# Side-chain recognition between a minibinder and a protein-tyrosine-phosphatase

Target, a protein-tyrosine-phosphatase from Saprolegniaceae: MLAELEQRAQTWKVQWASEILPGLWLGSGNAASKLETLQRHRITHILNVADDVPNFHPSAFTYGNLGVTDFGQDVGIRRVFPTAFAFLDDALARDDGRVLVHCAAGANRSATVVLAYLMHAKKMALADAWAHVRSRRRGICPLRDNRKELMAFELELFGCYSFQSLDAFLELR

Starting binder, 80 residues: KLSEEEYDNLFVEFFLKELGEEVGTSERFADLLDDVAFLFDMFAAKYGKNSGKSIEELVKEFVKVMKETGELKKILDMAQ

A model of the two together, with the target as the first chain:
């Protein structure tokens, strides 16, 4: 156990953000707080999805704020998709545009926005968007209500579902 | 002055030391380290600012609070 803990301390690292598309990064509040690392990756835009994480470096980056609460909300996250997509499209259209999308954990709210963006901007089925984002950021785990919103958004966009059911989607962890 | 990476490495070292066997063997726990590091950063900013406490001392207090509030159990359950 002690030797195993020492080995994990040498190999288990805090991950910074994960690049999902060229110039589009997904991460946590930890990633958003690290000025030196943000600058090294030439981030220009930060989309703060969360209501409970401050903008850490407001003078250094162009911020968008979506104000999404975590857990138990009356209003679904789909409400912010038009604003999120406009911000992301504007940032990524710039030659030097590199954007971090984040919330507190980088696993639920911001992951949901990025999944939705892949469906919208790249015309990916939800199952394909899931596989892609998961391959680059293993820890994503949108909660039940956000997965329901993603399936509803997929139906709106494409007229069909790529998962058999919400329960089938929830089995993916 | 510690770099951002050096700070996070010390956090992980002290955090794993405090948890001991509670960590288990799940690689999924590693996926949660940036979330936990962020929680620690917020804790340290609120309760450790101008305290003179070391990172190790703050980690011990953080783990105690995480246990008392049930947040540690939630994280360990997610790592299953």
């Amino acid at each position: 156990m002690l030797a195993e803990l020492e080995q994990r301390a040498q190999t288990w690292k805090v991950q910074w953000a994960s690049e999902i598309l060229p110039g589009l990064w997904l991460g946590s509040g930890n990633a958003a707080s690290k000025l030196e690392t943000l600058q090294r990756h030439r981030i220009t835009h930060i989309l703060n999805v969360a209501d409970d994480v401050p903008n850490f470096h407001p003078s250094a980056f162009t911020y968008g704020n979506l104000g999404v609460t975590d857990f138990g909300q009356d209003v679904g996250i789909r409400r912010v998709f038009p604003t999120a997509f406009a911000f992301l499209d504007d940032a990524l259209a710039r030659d030097d545009g590199r954007v971090l999308v984040h919330c507190a954990a980088g696993a639920n709210r911001s992951a949901t926005v990025v999944l939705a963006y892949l469906m919208h901007a790249k015309k990916m089925a939800l199952a394909d968007a899931w596989a892609h984002v998961r391959s680059r950021r293993r820890g994503i785990c949108p909660l039940r209500d956000n997965r329901k919103e993603l399936m509803a958004f997929e139906l709106e966009l494409f007229g069909c579902y790529s998962f058999q059911s919400l329960d089938a989607f929830l089995e993916l962890r | 002055k510690l770099s951002e990476e050096e700070y996070d490495n010390l956090f992980v070292e002290f955090f794993l030391k405090e948890l001991g066997e509670e960590v288990g063997t799940s690689e999924r726990f590693a996926d949660l380290l940036d979330d936990v590091a962020f929680l620690f950063d917020m804790f340290a900013a609120k309760y450790g600012k101008n305290s003179g406490k070391s990172i190790e001392e703050l980690v011990k207090e953080f783990v105690k609070v995480m246990k008392e509030t049930g947040e540690l159990k939630k994280i360990l359950d997610m790592a299953q």

The site on the target combined a loop bearing Trp12 and Val14, a patch formed by Gly29, Asn30, Val53, Phe56 and Ala104, and the basic residues Lys34, Arg134, Arg137 and Arg138. The binder met it chiefly through its first and third helices. All structures and outcomes were computed rather than measured, each variant being compared with the running best.

## 1. Glu21Lys, Leu33Ile, Asp34Glu

Under these changes, the predicted affinity fell sharply. Binder Leu33 had rested against target Trp12 and Val14, Asp34 had paired with Arg137, and Glu21 had touched Met1. Altered branching or reach may have spoiled the fit, but the variant could not be placed reliably.

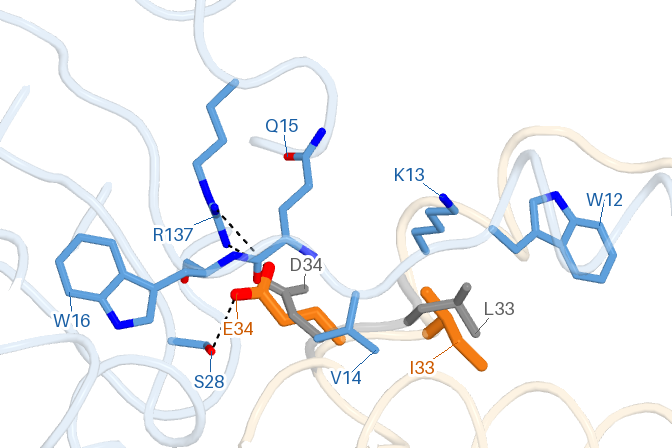
Asp34Glu and Leu33Ile near target Trp12, Val14 and Arg137, with old side chains gray, new ones orange and target residues blue. Here and below, any dashes link polar atoms that lie close in one sampled model; a bond that most other predictions lack is treated as absent in the text.

## 2. Ala30Lys, Leu32Tyr

This variant was predicted to engage the target far more strongly, and it became the running best. Binder Leu32 had lacked a steady partner, whereas Tyr32 lay against target Gly139 and hydrogen-bonded to its backbone. Lys30 kept contact with Trp12 but brought positive charge near Arg138, making the tyrosine the likelier contributor.

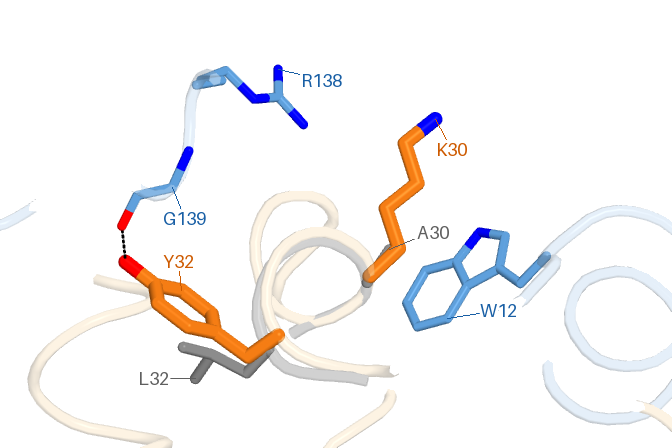
Ala30Lys and Leu32Tyr with target Trp12, Arg138 and Gly139.

## 3. Val23Tyr, Leu33Tyr, Lys74Trp

With these changes, modelled affinity decreased greatly, and no dependable complex emerged. Binder Val23 had bonded to target Arg8 through its backbone, while Lys74 had no regular partner. A tyrosine at 33 may have been too bulky beside target Trp12 and Val14.

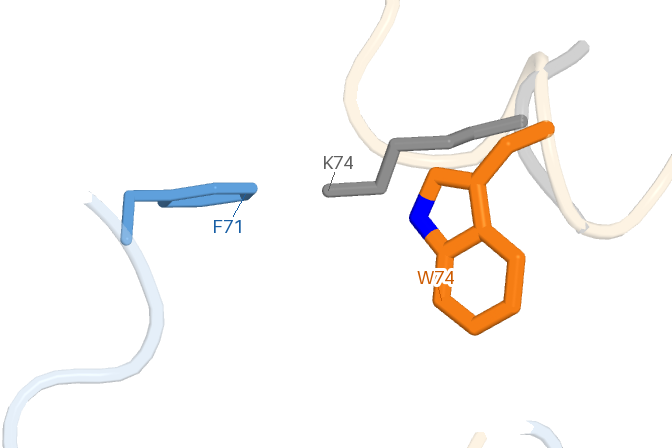
Lys74Trp with target Phe71, the variant overlaid on the earlier design's pose.

## 4. Asp8Lys, Val12Thr

Under this pair, the computed affinity dropped steeply, and the binder's placement became uncertain. Binder Asp8 had formed a salt bridge with target Lys34, so reversing its charge plausibly turned attraction into repulsion. Thr12 also added polarity where valine had grazed target Ala9, Trp12 and Val14.

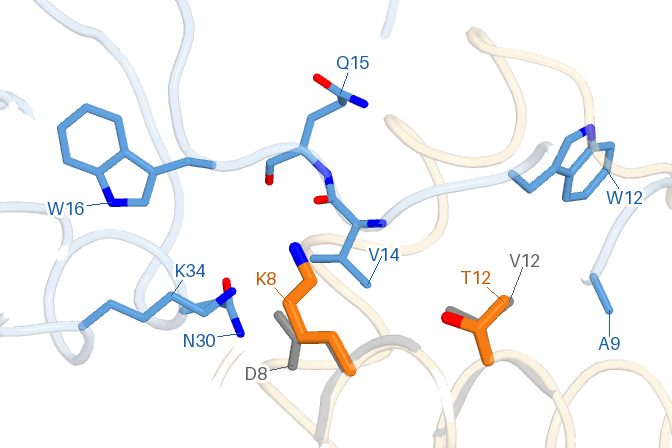
Asp8Lys and Val12Thr, overlaid on the earlier pose, near target Trp12, Val14 and Lys34.

## 5. Gly20Asn, Glu27Ser, Asp34Asn, Phe38Leu

This variant was expected to bind far less strongly than the running best. Neutral Asn34 on the binder gave up the salt bridge to target Arg137 and the hydrogen bond to Ser28, bonding instead to the Gln15 backbone. Leu38 kept the phenylalanine's partners, Asn20 met target Leu5, and Ser27 lost only faint contacts. The missing charge pair was a plausible cause.

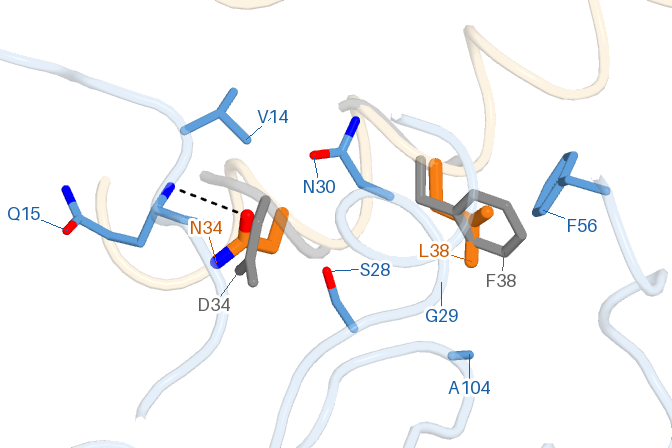
Phe38Leu and Asp34Asn with target Gln15, Ser28, Asn30 and Phe56.

## 6. Val23Tyr, Arg28Lys

With these changes, predicted affinity decreased markedly. Binder Tyr23 lost the backbone hydrogen bond to target Arg8, although Thr25 gained one. Lys28 no longer approached target Arg134 and Arg138, which should have eased repulsion, so the contacts explained the loss poorly.

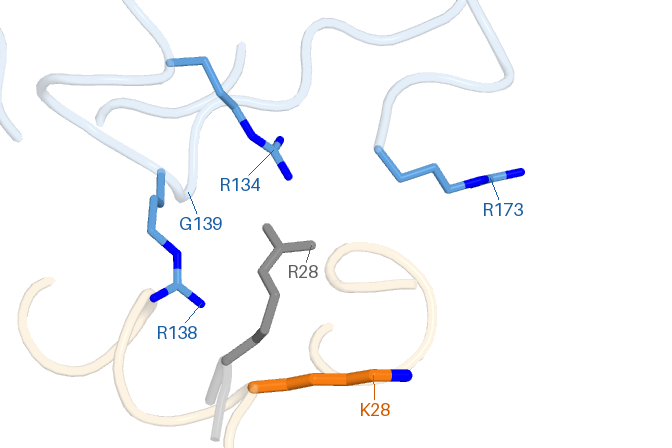
Arg28Lys with target Arg134, Arg138 and Arg173.

## 7. Gly20Tyr, Gly24Lys, Asp35Val

Under these changes, the modelled affinity moved upward, and all were carried forward. Where glycine had only brushed target Leu5, binder Tyr20 spread over target Met1, Glu4, Leu5 and Arg8, hydrogen-bonding to Glu4. Lys24 preserved a backbone bond to Arg8. Val35 offered target Ala105 a nonpolar neighbour, probably a better match than a carboxylate.

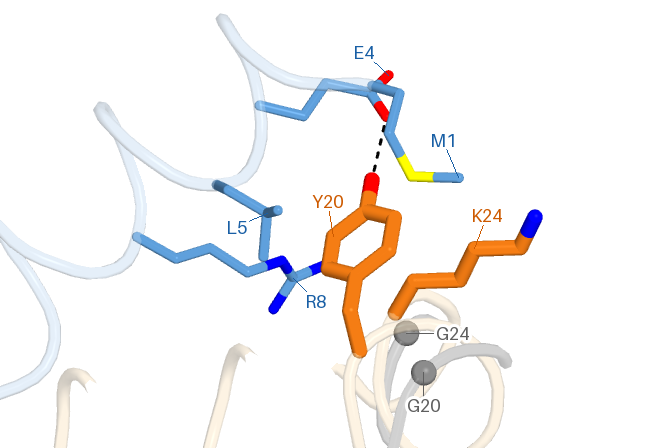
Gly20Tyr and Gly24Lys with target Met1, Glu4, Leu5 and Arg8.

## 8. Arg28Gln, Lys30Leu, Asp31Asn, Phe38Tyr

This variant engaged the target much less strongly in the prediction. Binder Gln28 lost arginine's hydrogen bond to the backbone of target Arg138, and Asn31 lost the salt bridge to its side chain. Leu30 stayed against Trp12. Tyr38 no longer reached Val53 or Phe56, perhaps because its hydroxyl suited that nonpolar surface poorly.

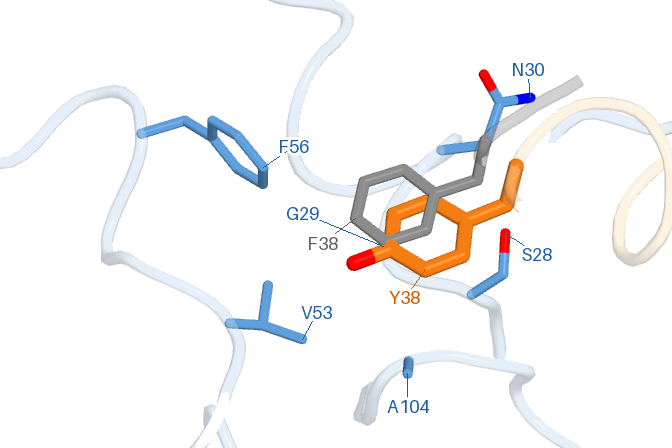
Phe38Tyr with target Gly29, Asn30, Val53, Phe56 and Ala104.

## 9. Asn9Phe, Glu21Gln, Lys24Arg, Tyr32Arg

With these changes, computed affinity decreased sharply, leaving no trustworthy pose to inspect. Binder Asn9 and Glu21 had been marginal contacts, and Lys24 had bonded through its backbone. Arg32 was one suspect, since it replaced the ring on target Gly139 with positive charge in an arginine-rich region.

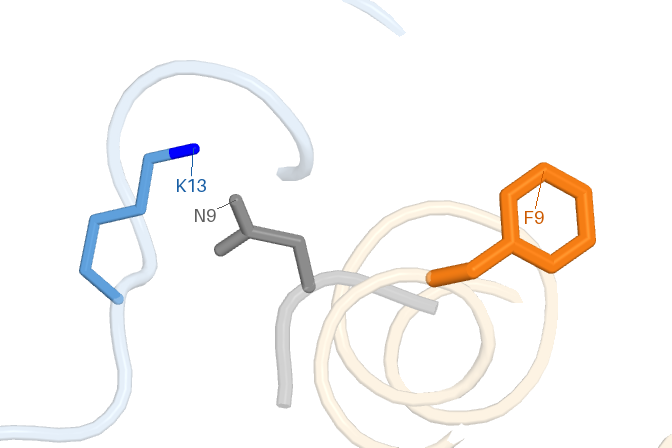
Asn9Phe with target Lys13, the variant overlaid on the earlier pose.

## 10. Leu16Glu, Tyr20Gly, Asp31Leu

Under these changes, the predicted affinity moved downward. Binder Glu16 kept target Trp12 but lost leucine's contacts with Arg8 and Ala9, and Gly20 gave up the tyrosine's contacts. Leu31 lay against Arg138 and Gly139 but could not form a salt bridge. Any of these losses could have contributed.

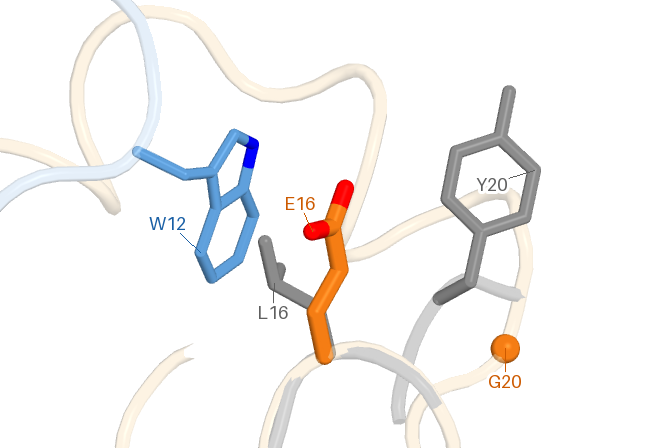
Tyr20Gly and Leu16Glu with target Trp12, the old binder overlaid on the new pose.

## 11. Lys24Arg, Phe29Met, Phe38Leu

This variant was modelled as binding far less strongly than the running best. Binder Arg24 and Met29 retained their respective contacts with target Arg8 and Trp12. Leu38 touched Gly29 and Asn30 but no longer Val53, Phe56 or Ala104, suggesting that it filled this patch less reliably than an aromatic ring.

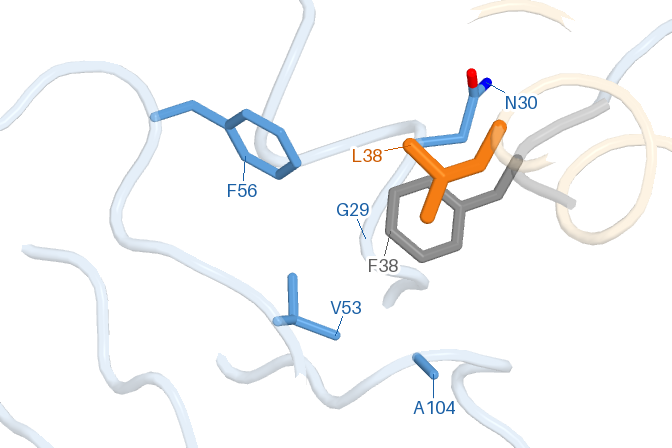
Phe38Leu with target Gly29, Asn30, Val53, Phe56 and Ala104.

## 12. Tyr20Lys, Arg28Tyr, Phe38Leu

With these changes, expected affinity decreased. Binder Leu38 again fell short of target Val53, Phe56 and Ala104, and Lys20 found no lasting partner. Tyr28 traded the bond to the Arg138 backbone for contact with Arg138 and Arg173, removing a like-charge encounter and perhaps offsetting some of the loss.

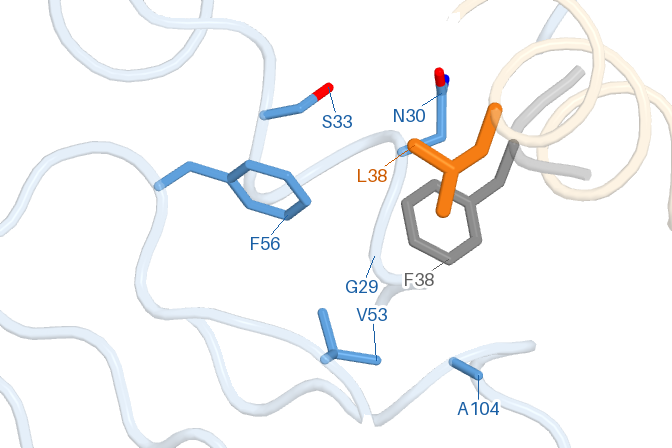
Phe38Leu with target Gly29, Asn30, Ser33, Val53 and Phe56.

## 13. Tyr20Gly, Lys30Ala, Val35Tyr, Ala37Glu

Under these changes, the computed affinity rose, giving a new running best. Binder Glu37 kept alanine's contact with target Val14 while adding a hydrogen bond to Asn30 and a salt bridge to Lys34. Tyr35 covered Ala104 as well as Ala105, and Ala30 still touched Trp12. These gains apparently outweighed losing the contacts of Tyr20 and the bond from Lys24 to target Arg8.

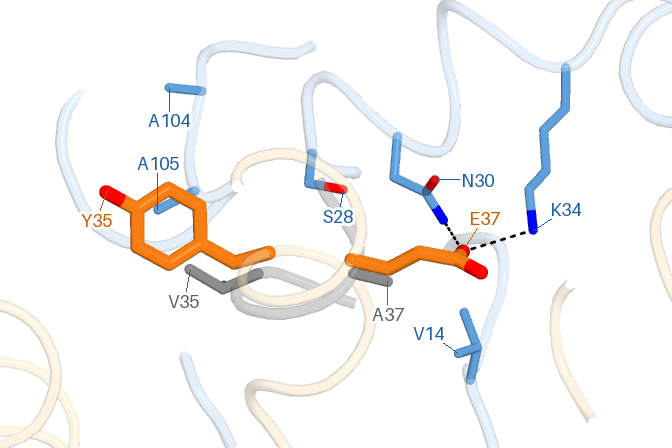
Ala37Glu and Val35Tyr with target Asn30, Lys34, Ala104 and Ala105.

## 14. Arg28Lys, Tyr32Arg, Tyr35Ile

This variant was predicted to hold the target much less strongly. Binder Lys28 lost the hydrogen bond to the backbone of target Arg138, and Ile35 reached Ala105 but not Ala104. Arg32 still bonded to the Gly139 backbone without lying against that residue, hinting that tyrosine's ring mattered alongside its hydrogen bond.

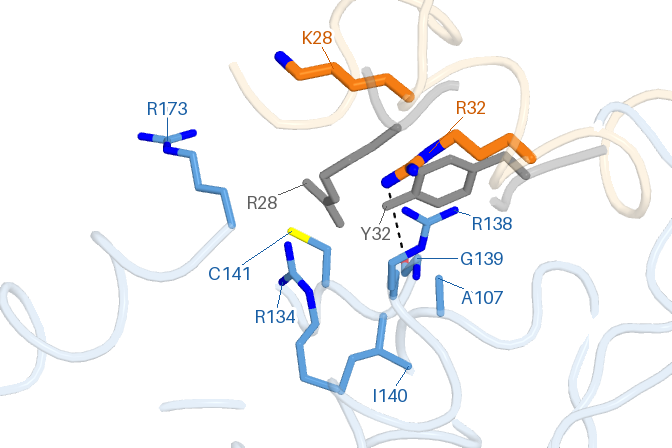
Arg28Lys and Tyr32Arg with target Arg134, Arg138 and Gly139.

## 15. Leu16Glu, Gln80Glu

With this pair, modelled affinity decreased greatly, and the complex could not be predicted with confidence. Binder Leu16 had nestled against target Ala9 and Trp12, whereas Gln80 had only skimmed Arg173. Placing a charge on that nonpolar contact seemed the likelier problem.

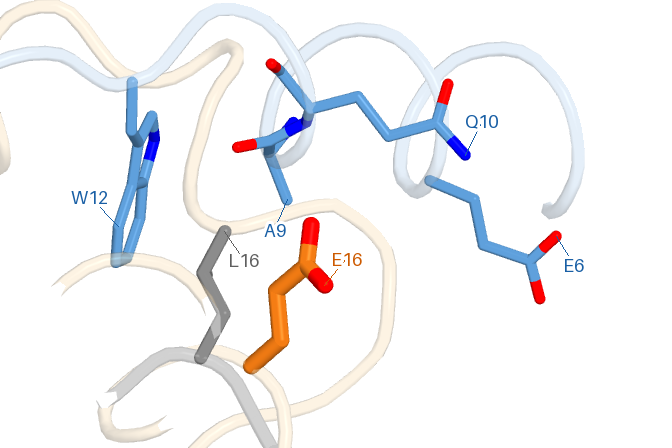
Leu16Glu, overlaid on the earlier pose, near target Ala9 and Trp12.

## 16. Glu4Asp, Tyr32Leu, Tyr35Asp

Under these changes, the predicted affinity fell a long way. The shorter binder Asp4 kept its hydrogen bonds to target Thr37 but lost those to the backbone of Leu35 and Glu36. Leu32 made no hydrogen bond to Gly139 and scarcely reached it, while Asp35 lost Ala104. All three positions thus covered less of the target.

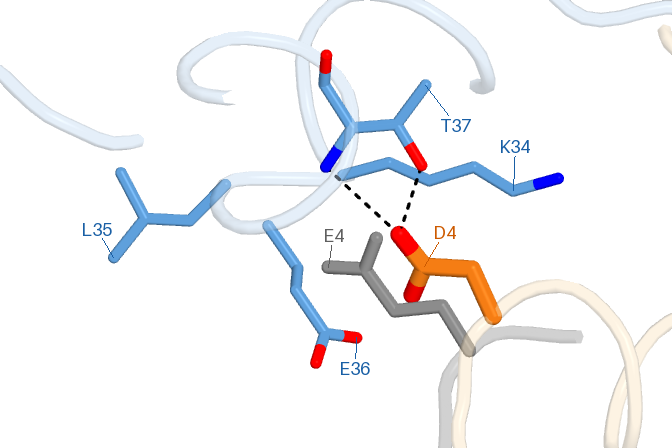
Glu4Asp with target Lys34, Leu35, Glu36 and Thr37.

## What the target asks of a binder

The best design came from step 13: KLSEEEYDNLFVEFFLKELGEEVKTSERFADYLDYVEFLFDMFAAKYGKNSGKSIEELVKEFVKVMKETGELKKILDMAQ

It carried Gly24Lys, Leu32Tyr, Asp35Tyr and Ala37Glu, had a confidently modelled interface, and was predicted to bind far more strongly than the starting binder.

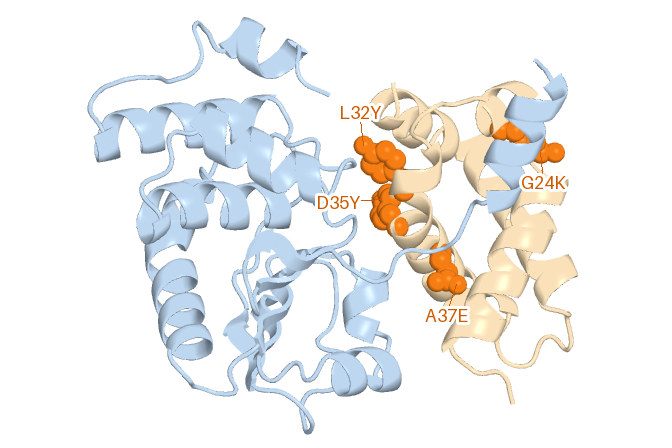
The final complex, with the target pale blue, the binder pale orange and side chains differing from the start as orange spheres.

Because changes always came in groups, individual preferences remained inferences. The predictions favored aromatic residues on the binder's third helix: Tyr32 at target Gly139, Tyr35 over Ala104 and Ala105, and Phe38 against Val53 and Phe56. They also favored nonpolar Leu16, Phe29 and Leu33 around target Trp12.

For polar recognition, the predictions favored binder Asp8 and Glu37 opposite target Lys34, Asp31 opposite Arg138, and Asp34 opposite Arg137. The long side chains of binder Glu4 and Arg28 reached target backbone, despite like charges nearby, whereas Tyr20 and Lys30 were dispensable. The predictions argued against neutralizing or reversing the acidic anchors, putting charge at binder position 16, 32 or 35, and replacing Phe38 with leucine or tyrosine.